# Binding the strand edge of an Omnitrophota cytoplasmic protein

Target sequence: MIQDHTRHIGILTVSLHIPSAQSLKMKRSVLKSLKDRIRSKYNVSIAELDGQDKWQVAVLGVVMINADNRYLDGCLNDVLSFVENSNEAILCDHKIEFC

Starting binder sequence: HPDLTPREVRRLVRREAREFKRAMRRALRRARRRGEPIEVERELDVGRGVSQRIAVEGPAGSPRFSRSVKNPPGRGPRLYRLVRLTLARALQ

In silico complex, binder last:
Amino acid sequence: MIQDHTRHIGILTVSLHIPSAQSLKMKRSVLKSLKDRIRSKYNVSIAELDGQDKWQVAVLGVVMINADNRYLDGCLNDVLSFVENSNEAILCDHKIEFC
Amino acid sequence: HPDLTPREVRRLVRREAREFKRAMRRALRRARRRGEPIEVERELDVGRGVSQRIAVEGPAGSPRFSRSVKNPPGRGPRLYRLVRLTLARALQ
């Protein structure tokens, strides 16, 4: 039986440019590596939301649930920094939402 | 927009964050008293296509917060990084 509890959902949306990708297969390899490394460090769900048919663009979605919005904010900012410090992709735009 | 120095960018980003917090607190108080939803949004363009947006909206009892930074490809990755990090810190 589930009561109403404080719970927050943090959502990060990231637009990426991958200038070295010369095929969809190469892009998928870069994105798989990036997603795997993020999932290994952070307790998040992550998926490609858009750009699946393009070589050099991708949109990733990252979601996390927690009782503490400040913790969510810190984790999602850490994911952003991880992506930004990647040599394989260029971070273009991002949005963070809390619901 | 003329090119802003990093110091000027930090100043503007921090000022916008403070003004957003102030506006949000006022709007939340009003929304709770009146039983109305909140909607506050501020946007700052810092040049070279880089802009930030901060918003809160929805029911006063469960408002939804968002922030975003746009960086068109091939523009200013250093400016984008400066805005992103400054904004995140300012909204802590």
């Amino acid at each position: 039986m589930i009561q109403d509890h404080t719970r927050h959902i943090g959502i990060l949306t990231v637009s990426l440019h991958i200038p070295s990708a010369q095929s969809l297969k190469m892009k998928r390899s870069v994105l798989k590596s990036l997603k795997d490394r993020i999932r290994s460090k952070y307790n998040v769900s992550i998926a490609e939301l858009d750009g699946q048919d393009k070589w050099q663009v991708a949109v990733l979605g990252v979601v996390m649930i927690n009782a503490d919005n400040r913790y969510l904010d810190g984790c999602l900012n850490d994911v952003l920094s991880f992506v930004e410090n990647s040599n394989e992709a260029i971070l273009c735009d991002h949005k963070i939402e809390f619901c | 927009h003329p090119d802003l120095t990093p110091r000027e960018v930090r100043r503007l980003v921090r000022r916008e964050a403070r003004e957003f917090k102030r506006a949000m607190r006022r709007a939340l108080r009003r929304a709770r008293r009146r039983g109305e939803p909140i909607e506050v949004e501020r946007e700052l363009d810092v040049g070279r296509g880089v802009s930030q947006r901060i918003a809160v909206e929805g029911p006063a009892g469960s408002p939804r917060f968002s922030r975003s930074v746009k960086n068109p490809p091939g523009r200013g990755p250093r400016l984008y990084r400066l805005v992103r990090l400054t904004l995140a810190r300012a909204l802590q």

The target is a cytoplasmic protein, or possibly one domain of it, from an unclassified Candidatus Omnitrophota organism. The binder is a 92-residue minibinder.

The site combines a target strand, I90 to C99, with a helical surface bearing D73, N77, L80, S81 and E84. The binder's third strand pairs with the target strand through backbone hydrogen bonds, while its second helix reaches both parts of the site.

Each variant is compared with the parent, the best design up to that point. The structures and binding effects are plausible, but all are computed predictions rather than measurements.

## 1. A23L

Problem: If A23L were adopted, would it be worth keeping for binding?

Solution: Not especially; predicted binding barely changes. Position 23 lies in the binder's first helix, where neither alanine nor the larger leucine makes sustained contact with the target. The parent keeps A23.

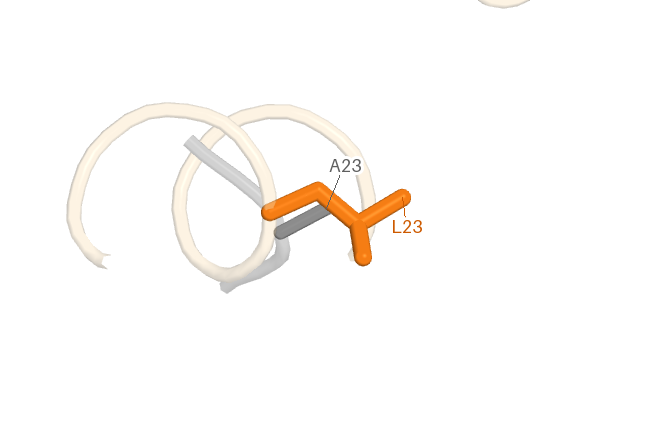
A23L is shown with the old side chain gray and the new one orange; target residues, blue in close-ups, are too distant to appear here. Only one of the repeated predictions is pictured each time, with dashes for its possible hydrogen bonds; some don't hold up in repeat predictions, and the text doesn't count them.

## 2. P73Q

Problem: How should the P73Q variant rank against the parent?

Solution: Above it in predicted binding. P73, in a binder loop, grazes target C92. Q73 has no lasting target contact, and binder N71 stops resting against C92. Replacing proline may free the loop's backbone, but the contacts do not explain the gain. This variant becomes the parent.

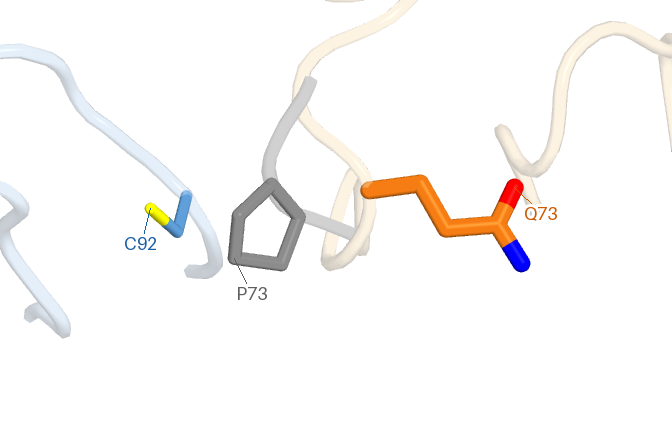
P73Q is shown beside target C92.

## 3. P63I

Problem: Does P63I enhance binding to the target?

Solution: No, predicted binding is essentially unaltered. This loop proline brushes target F98, and isoleucine brushes both F98 and C99. Such glancing contact probably buries too little of the hydrophobic side chain to matter. P63 stays.

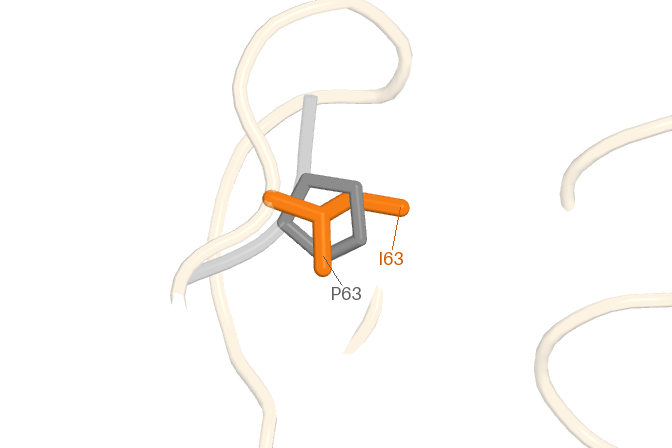
P63I is shown with no target residue near enough to draw.

## 4. V69L

Problem: Would V69L be worth keeping for binding purposes?

Solution: Not especially; modelled binding hardly moves. In the binder's third strand, valine and leucine both lie against target H94 and hydrogen-bond with it, backbone to backbone. New hydrogen bonds appear elsewhere, from binder Y80 to the backbone of H94 and from binder R84 to target N77, but bring no evident advantage. V69 stays.

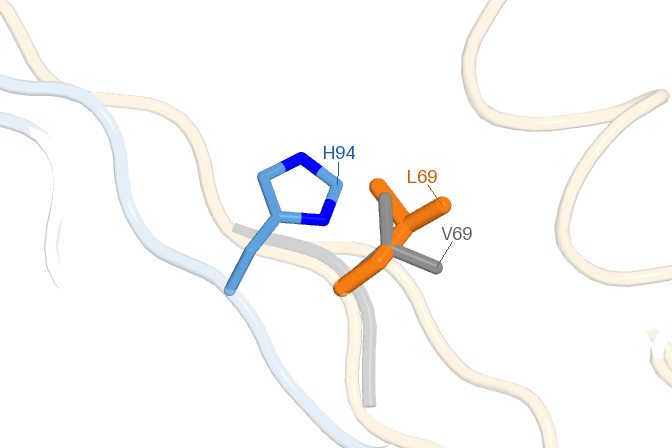
V69L is shown with target H94.

## 5. K70A

Problem: Where does the K70A variant stand relative to the parent?

Solution: Level with it in predicted binding. K70, on the binder's third strand, leans against target D93, whereas alanine only skims C92 and D93. A lysine beside an aspartate can look important, but these form no salt bridge in the model, which may be why the side chain is dispensable. The parent keeps K70.

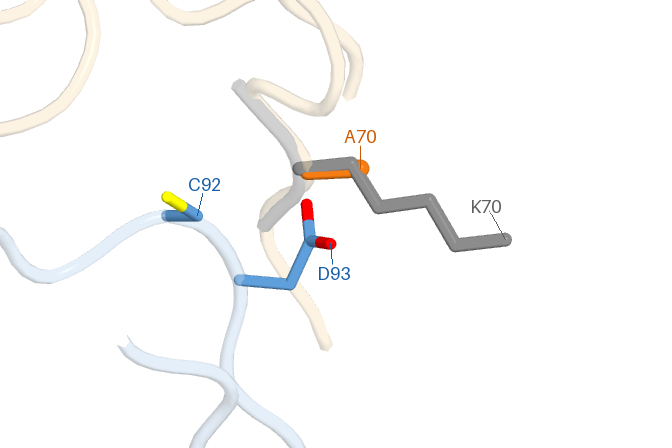
K70A is shown near target C92 and D93.

## 6. Q92T

Problem: Does the Q92T variant strengthen binding?

Solution: No, computed binding is about the same. The binder's last residue makes only faint contact with target R70 and D73, whether it is glutamine or threonine. Exchanging neutral polar side chains at this fringe seems to matter little, and Q92 remains.

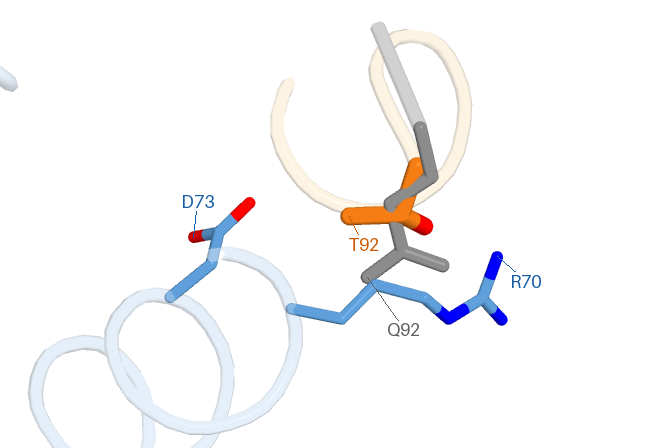
Q92T is shown near target R70 and D73.

## 7. K70Q

Problem: If K70Q were adopted, would binding benefit?

Solution: Not appreciably, by prediction. Glutamine sits against target D93 as lysine does, and binder Y80 picks up contact with target C92. Together with K70A, this suggests that position 70 needs neither a positive charge nor a long side chain. The parent is unchanged.

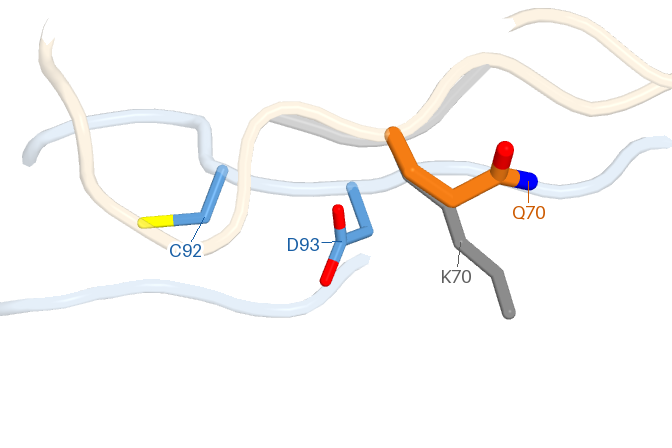
K70Q is shown with target C92 and D93.

## 8. R84K

Problem: How should the R84K variant rank against the parent?

Solution: Level with it in modelled binding. From the binder's second helix, R84 lies across target L80 and H94, hydrogen-bonds to S81 and forms a salt bridge with E84. Lysine keeps the packing and the salt bridge but loses the hydrogen bond, while binder Y80 gains contact with target C92. The bond to S81 therefore seems expendable when a long, positive side chain remains. R84 is retained.

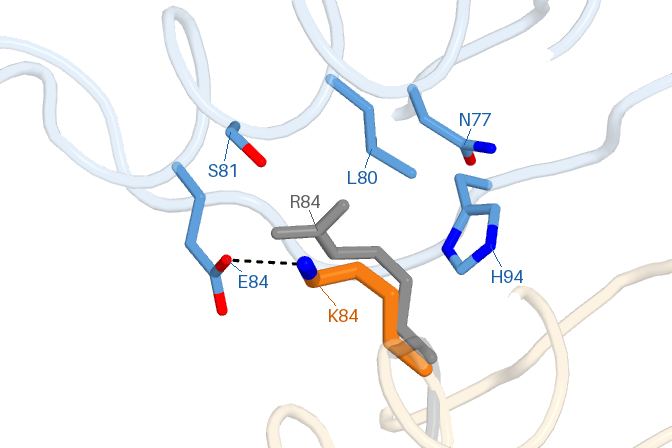
R84K is shown among target N77, L80, S81, E84 and H94.

## 9. R67M

Problem: Does R67M enhance binding to the target?

Solution: No, it reduces predicted binding. R67, on the binder's third strand, forms a salt bridge with target D73, rests against I96 and pairs with the I96 backbone. Methionine preserves the I96 contacts but has no charge to offer D73. Binder R84 also loses its hydrogen bond to target S81, though R84K suggests that matters little. The missing salt bridge is the likelier cause, and R67 stays.

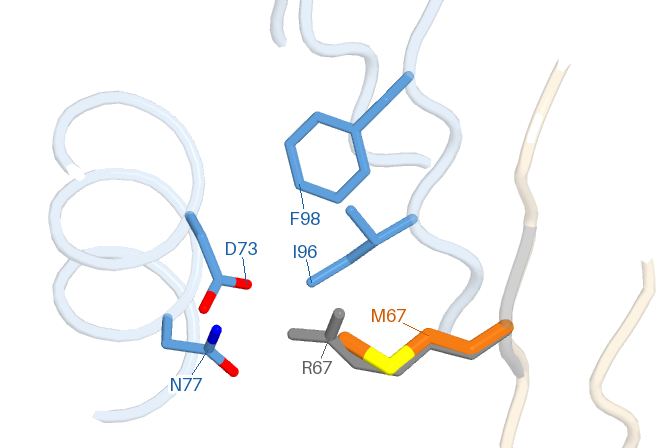
R67M is shown with target D73, N77, I96 and F98.

## 10. R67F

Problem: Would R67F be worth keeping for binding?

Solution: No, binding is predicted to decline. Phenylalanine keeps arginine's contacts with target I96 and adds packing against F98, but the salt bridge to D73 disappears. The extra hydrophobic contact apparently cannot make up for leaving the aspartate without its polar partner. The change is dropped.

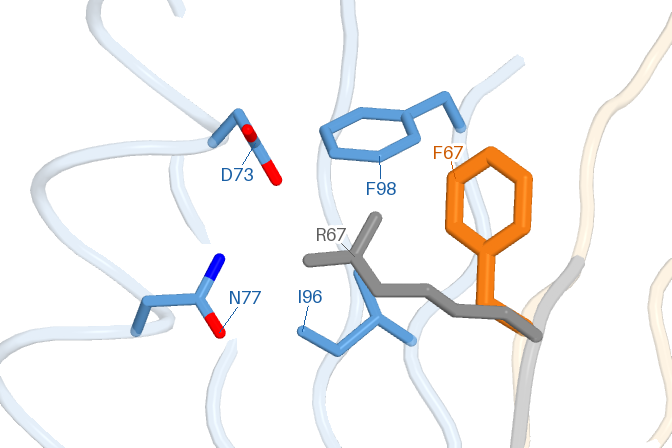
R67F is shown amid target D73, N77, I96 and F98.

## 11. N71Q

Problem: Where should the N71Q variant be placed relative to the parent?

Solution: Alongside it in predicted binding. N71, just past the binder's third strand, pairs with the backbone of target C92 and has a backbone hydrogen bond to D93. Glutamine keeps the pairing and loses the D93 bond, but settles against C92 and hydrogen-bonds to the backbone of target L91. Gains and losses may cancel. N71 stays.

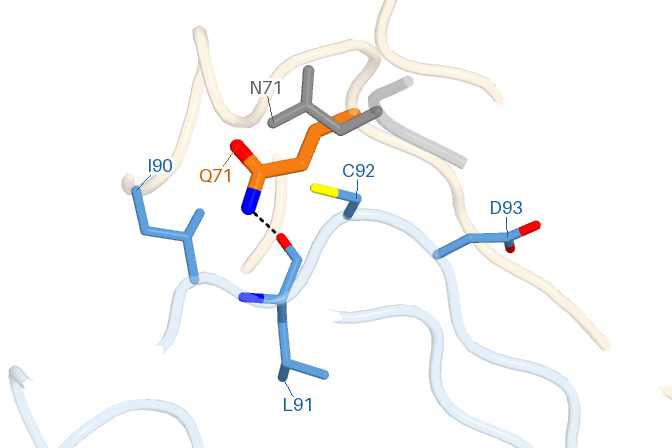
N71Q is shown beside target I90, L91, C92 and D93.

## 12. R67K

Problem: Does the R67K variant improve binding?

Solution: No, expected binding is much the same. Lysine reproduces arginine's salt bridge to target D73, along with its packing and backbone bond at I96. Since methionine and phenylalanine both lose D73 and fare worse, this supports the idea that engaging the aspartate matters. The parent keeps R67.

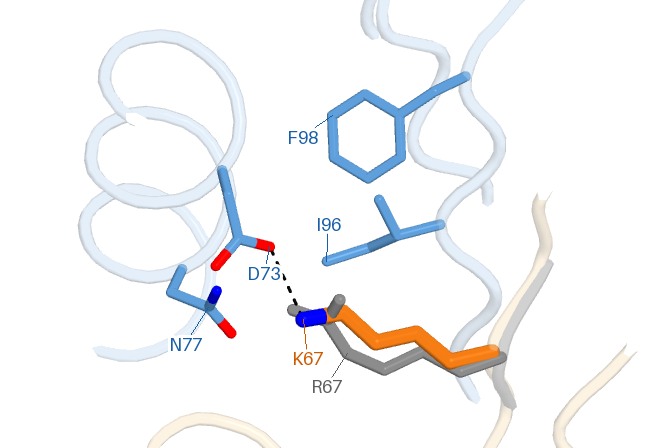
R67K is shown with target D73, N77, I96 and F98.

## 13. F65L and R67Y

Problem: If F65L and R67Y were adopted together, would they be worth keeping?

Solution: Yes, predicted binding improves. On the binder's third strand, L65 retains the backbone bond to target F98 and adds packing against it that F65 lacks. Y67 keeps the contacts with target I96 and replaces the salt bridge with hydrogen bonds to D73 and N77.

Tyrosine carries the hydroxyl that phenylalanine lacks, so a well-placed neutral polar group may serve D73 in place of a charge. Neither change is tested alone, however, so the credit belongs to the pair. Both enter the parent.

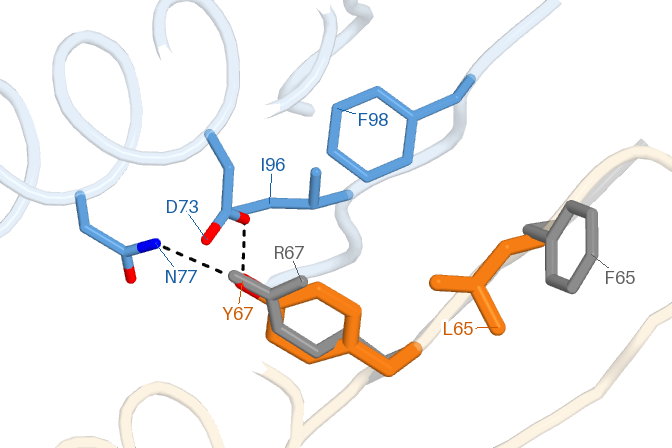
F65L and R67Y are shown with target D73, N77, I96 and F98.

## 14. R84V

Problem: How should the R84V variant rank against the parent?

Solution: Far below it in predicted binding. Short, nonpolar valine loses arginine's contacts with target L80, S81, E84 and H94, and meets F98 instead as the binder moves. Binder Y67 loses its hydrogen bonds to target D73 and N77. Binder L85 now meets target R70, and binder R53 no longer sits near the like-charged target K95, but neither rescues the variant. R84 appears to help hold the binder in position, and it stays.

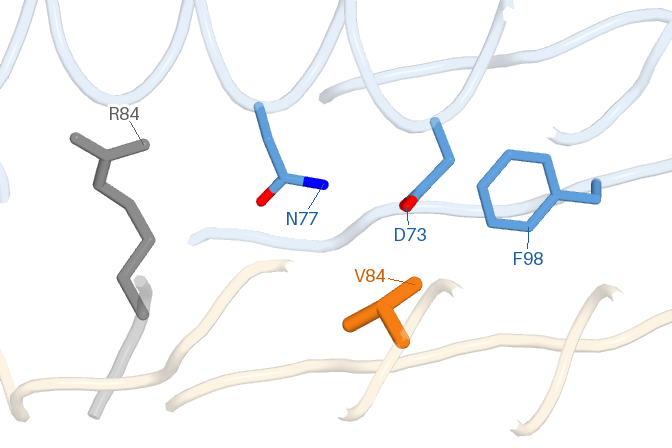
R84V is shown with target D73, N77 and F98, the old binder overlaid on the new pose.

## 15. R84Q

Problem: Does R84Q enhance binding to the target?

Solution: No, it sharply reduces predicted binding. Glutamine still lies against target L80 and H94, but the hydrogen bond to S81 and the salt bridge to E84 are gone. Recall that lysine also gives up S81 with no evident cost, albeit in an earlier parent. The comparison points to the charge pairing with E84 as the key contribution. R84 remains.

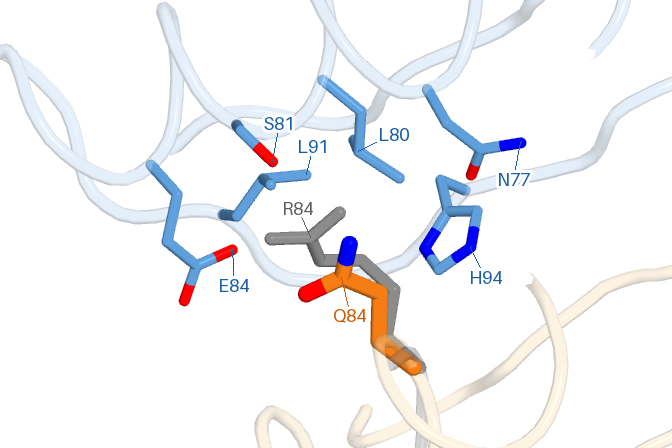
R84Q is shown among target N77, L80, S81, E84, L91 and H94.

## 16. Y67Q and R84D

Problem: Would Y67Q together with R84D be worth adopting?

Solution: No, modelled binding falls steeply. Q67 retains only the backbone bond to target I96, losing the packing there and the hydrogen bonds to D73 and N77. D84 loses all of arginine's contacts and merely grazes target D73 and N77. The binder is displaced: its K70 leaves target D93, its N71 unpairs from target C92, and its R53 moves away from target K95.

Aspartate would plausibly repel target E84, but the effects of the two changes cannot be separated. Neither is kept.

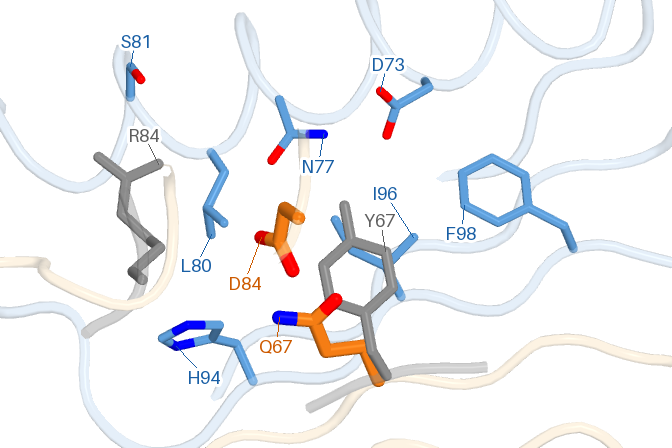
Y67Q and R84D are shown with target D73, N77, L80, S81, H94, I96 and F98.

## 17. R84I

Problem: Where does the R84I variant stand against the parent?

Solution: Far below it in computed binding. Like valine, isoleucine gives up arginine's partners, including target E84, and ends up against F98 in a repositioned complex. Binder R78, R81 and L85 gain contacts with target E84, N77 and R70 respectively, while binder Y67 loses its hydrogen bonds to D73 and N77 and its packing against I96. A larger hydrophobic group seems no substitute for reach and positive charge. The parent keeps R84.

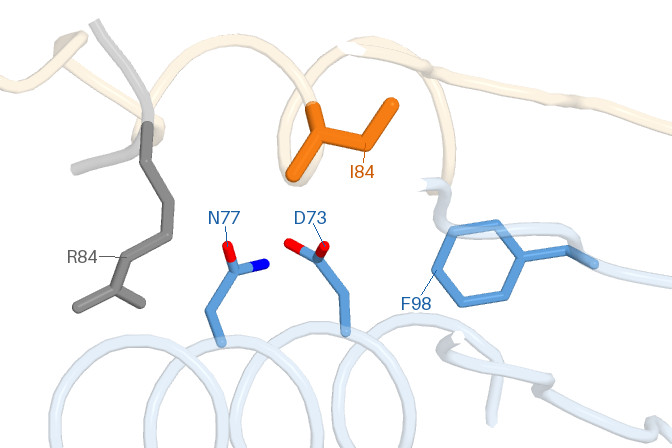
R84I is shown with target D73, N77 and F98, the old binder superimposed on the new pose.

## 18. G76N

Problem: Does the G76N variant enhance binding?

Solution: Yes, it is predicted to. Neither glycine nor asparagine at this binder loop position has a persistent target contact. Nearby, however, binder N71 gains a hydrogen bond to the backbone of target L91 and rests against C92 again. The benefit may come indirectly through the loop's shape, although N71Q makes similar contacts without a gain (while losing its bond to target D93), so this reading is tentative. G76N is carried forward.

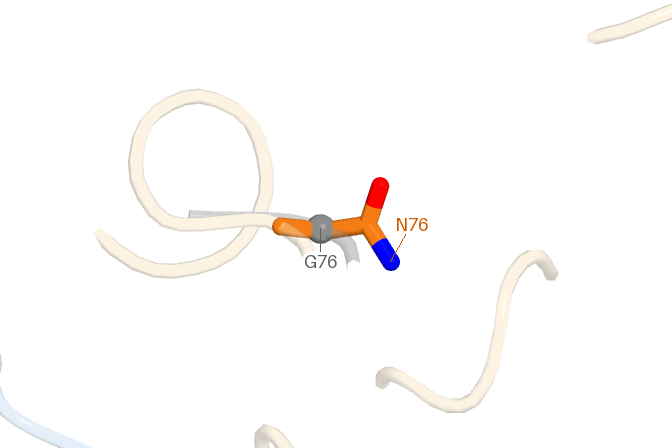
G76N is shown with no target residue close enough to draw.

## What this target wants from a binder

The best design combines P73Q, F65L, R67Y and G76N. It ranks far above the start in predicted binding, and its interface is modelled with confidence.

Final sequence: HPDLTPREVRRLVRREAREFKRAMRRALRRARRRGEPIEVERELDVGRGVSQRIAVEGPAGSPRLSYSVKNPQGRNPRLYRLVRLTLARALQ

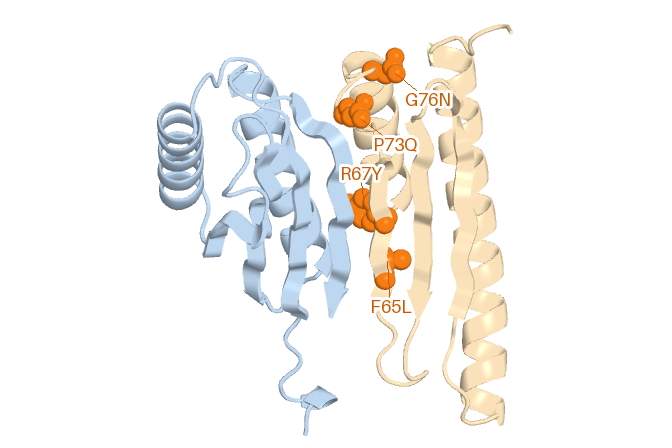
The whole final complex is shown with the target pale blue, the binder pale orange and the side chains that differ from the start as orange spheres.

The predictions favor a binder that pairs along the target's strand, with binder residues 65, 67, 69 and 71 bonding to the backbones of target F98, I96, H94 and C92. From the binder's second helix, Y80 covers target L91 and H94, and R81 forms a salt bridge with target E84, though neither binder position is varied here.

The clearest side-chain preferences are at binder positions 84 and 67. Position 84 favors a long, positive residue, arginine or lysine, that lies over target L80 and H94 and reaches E84. Position 67 favors a residue that rests against target I96 while offering D73 a polar tip: arginine, lysine or, in the best design, tyrosine accompanied by leucine at 65. In the binder's loop, Q73 and N76 are favored despite making no lasting target contact, while the changes tried at 23, 63, 69, 70, 71 and 92 make little difference.

The predictions argue against purely hydrophobic side chains at 67 and, most strongly, against giving up the positive charge at 84.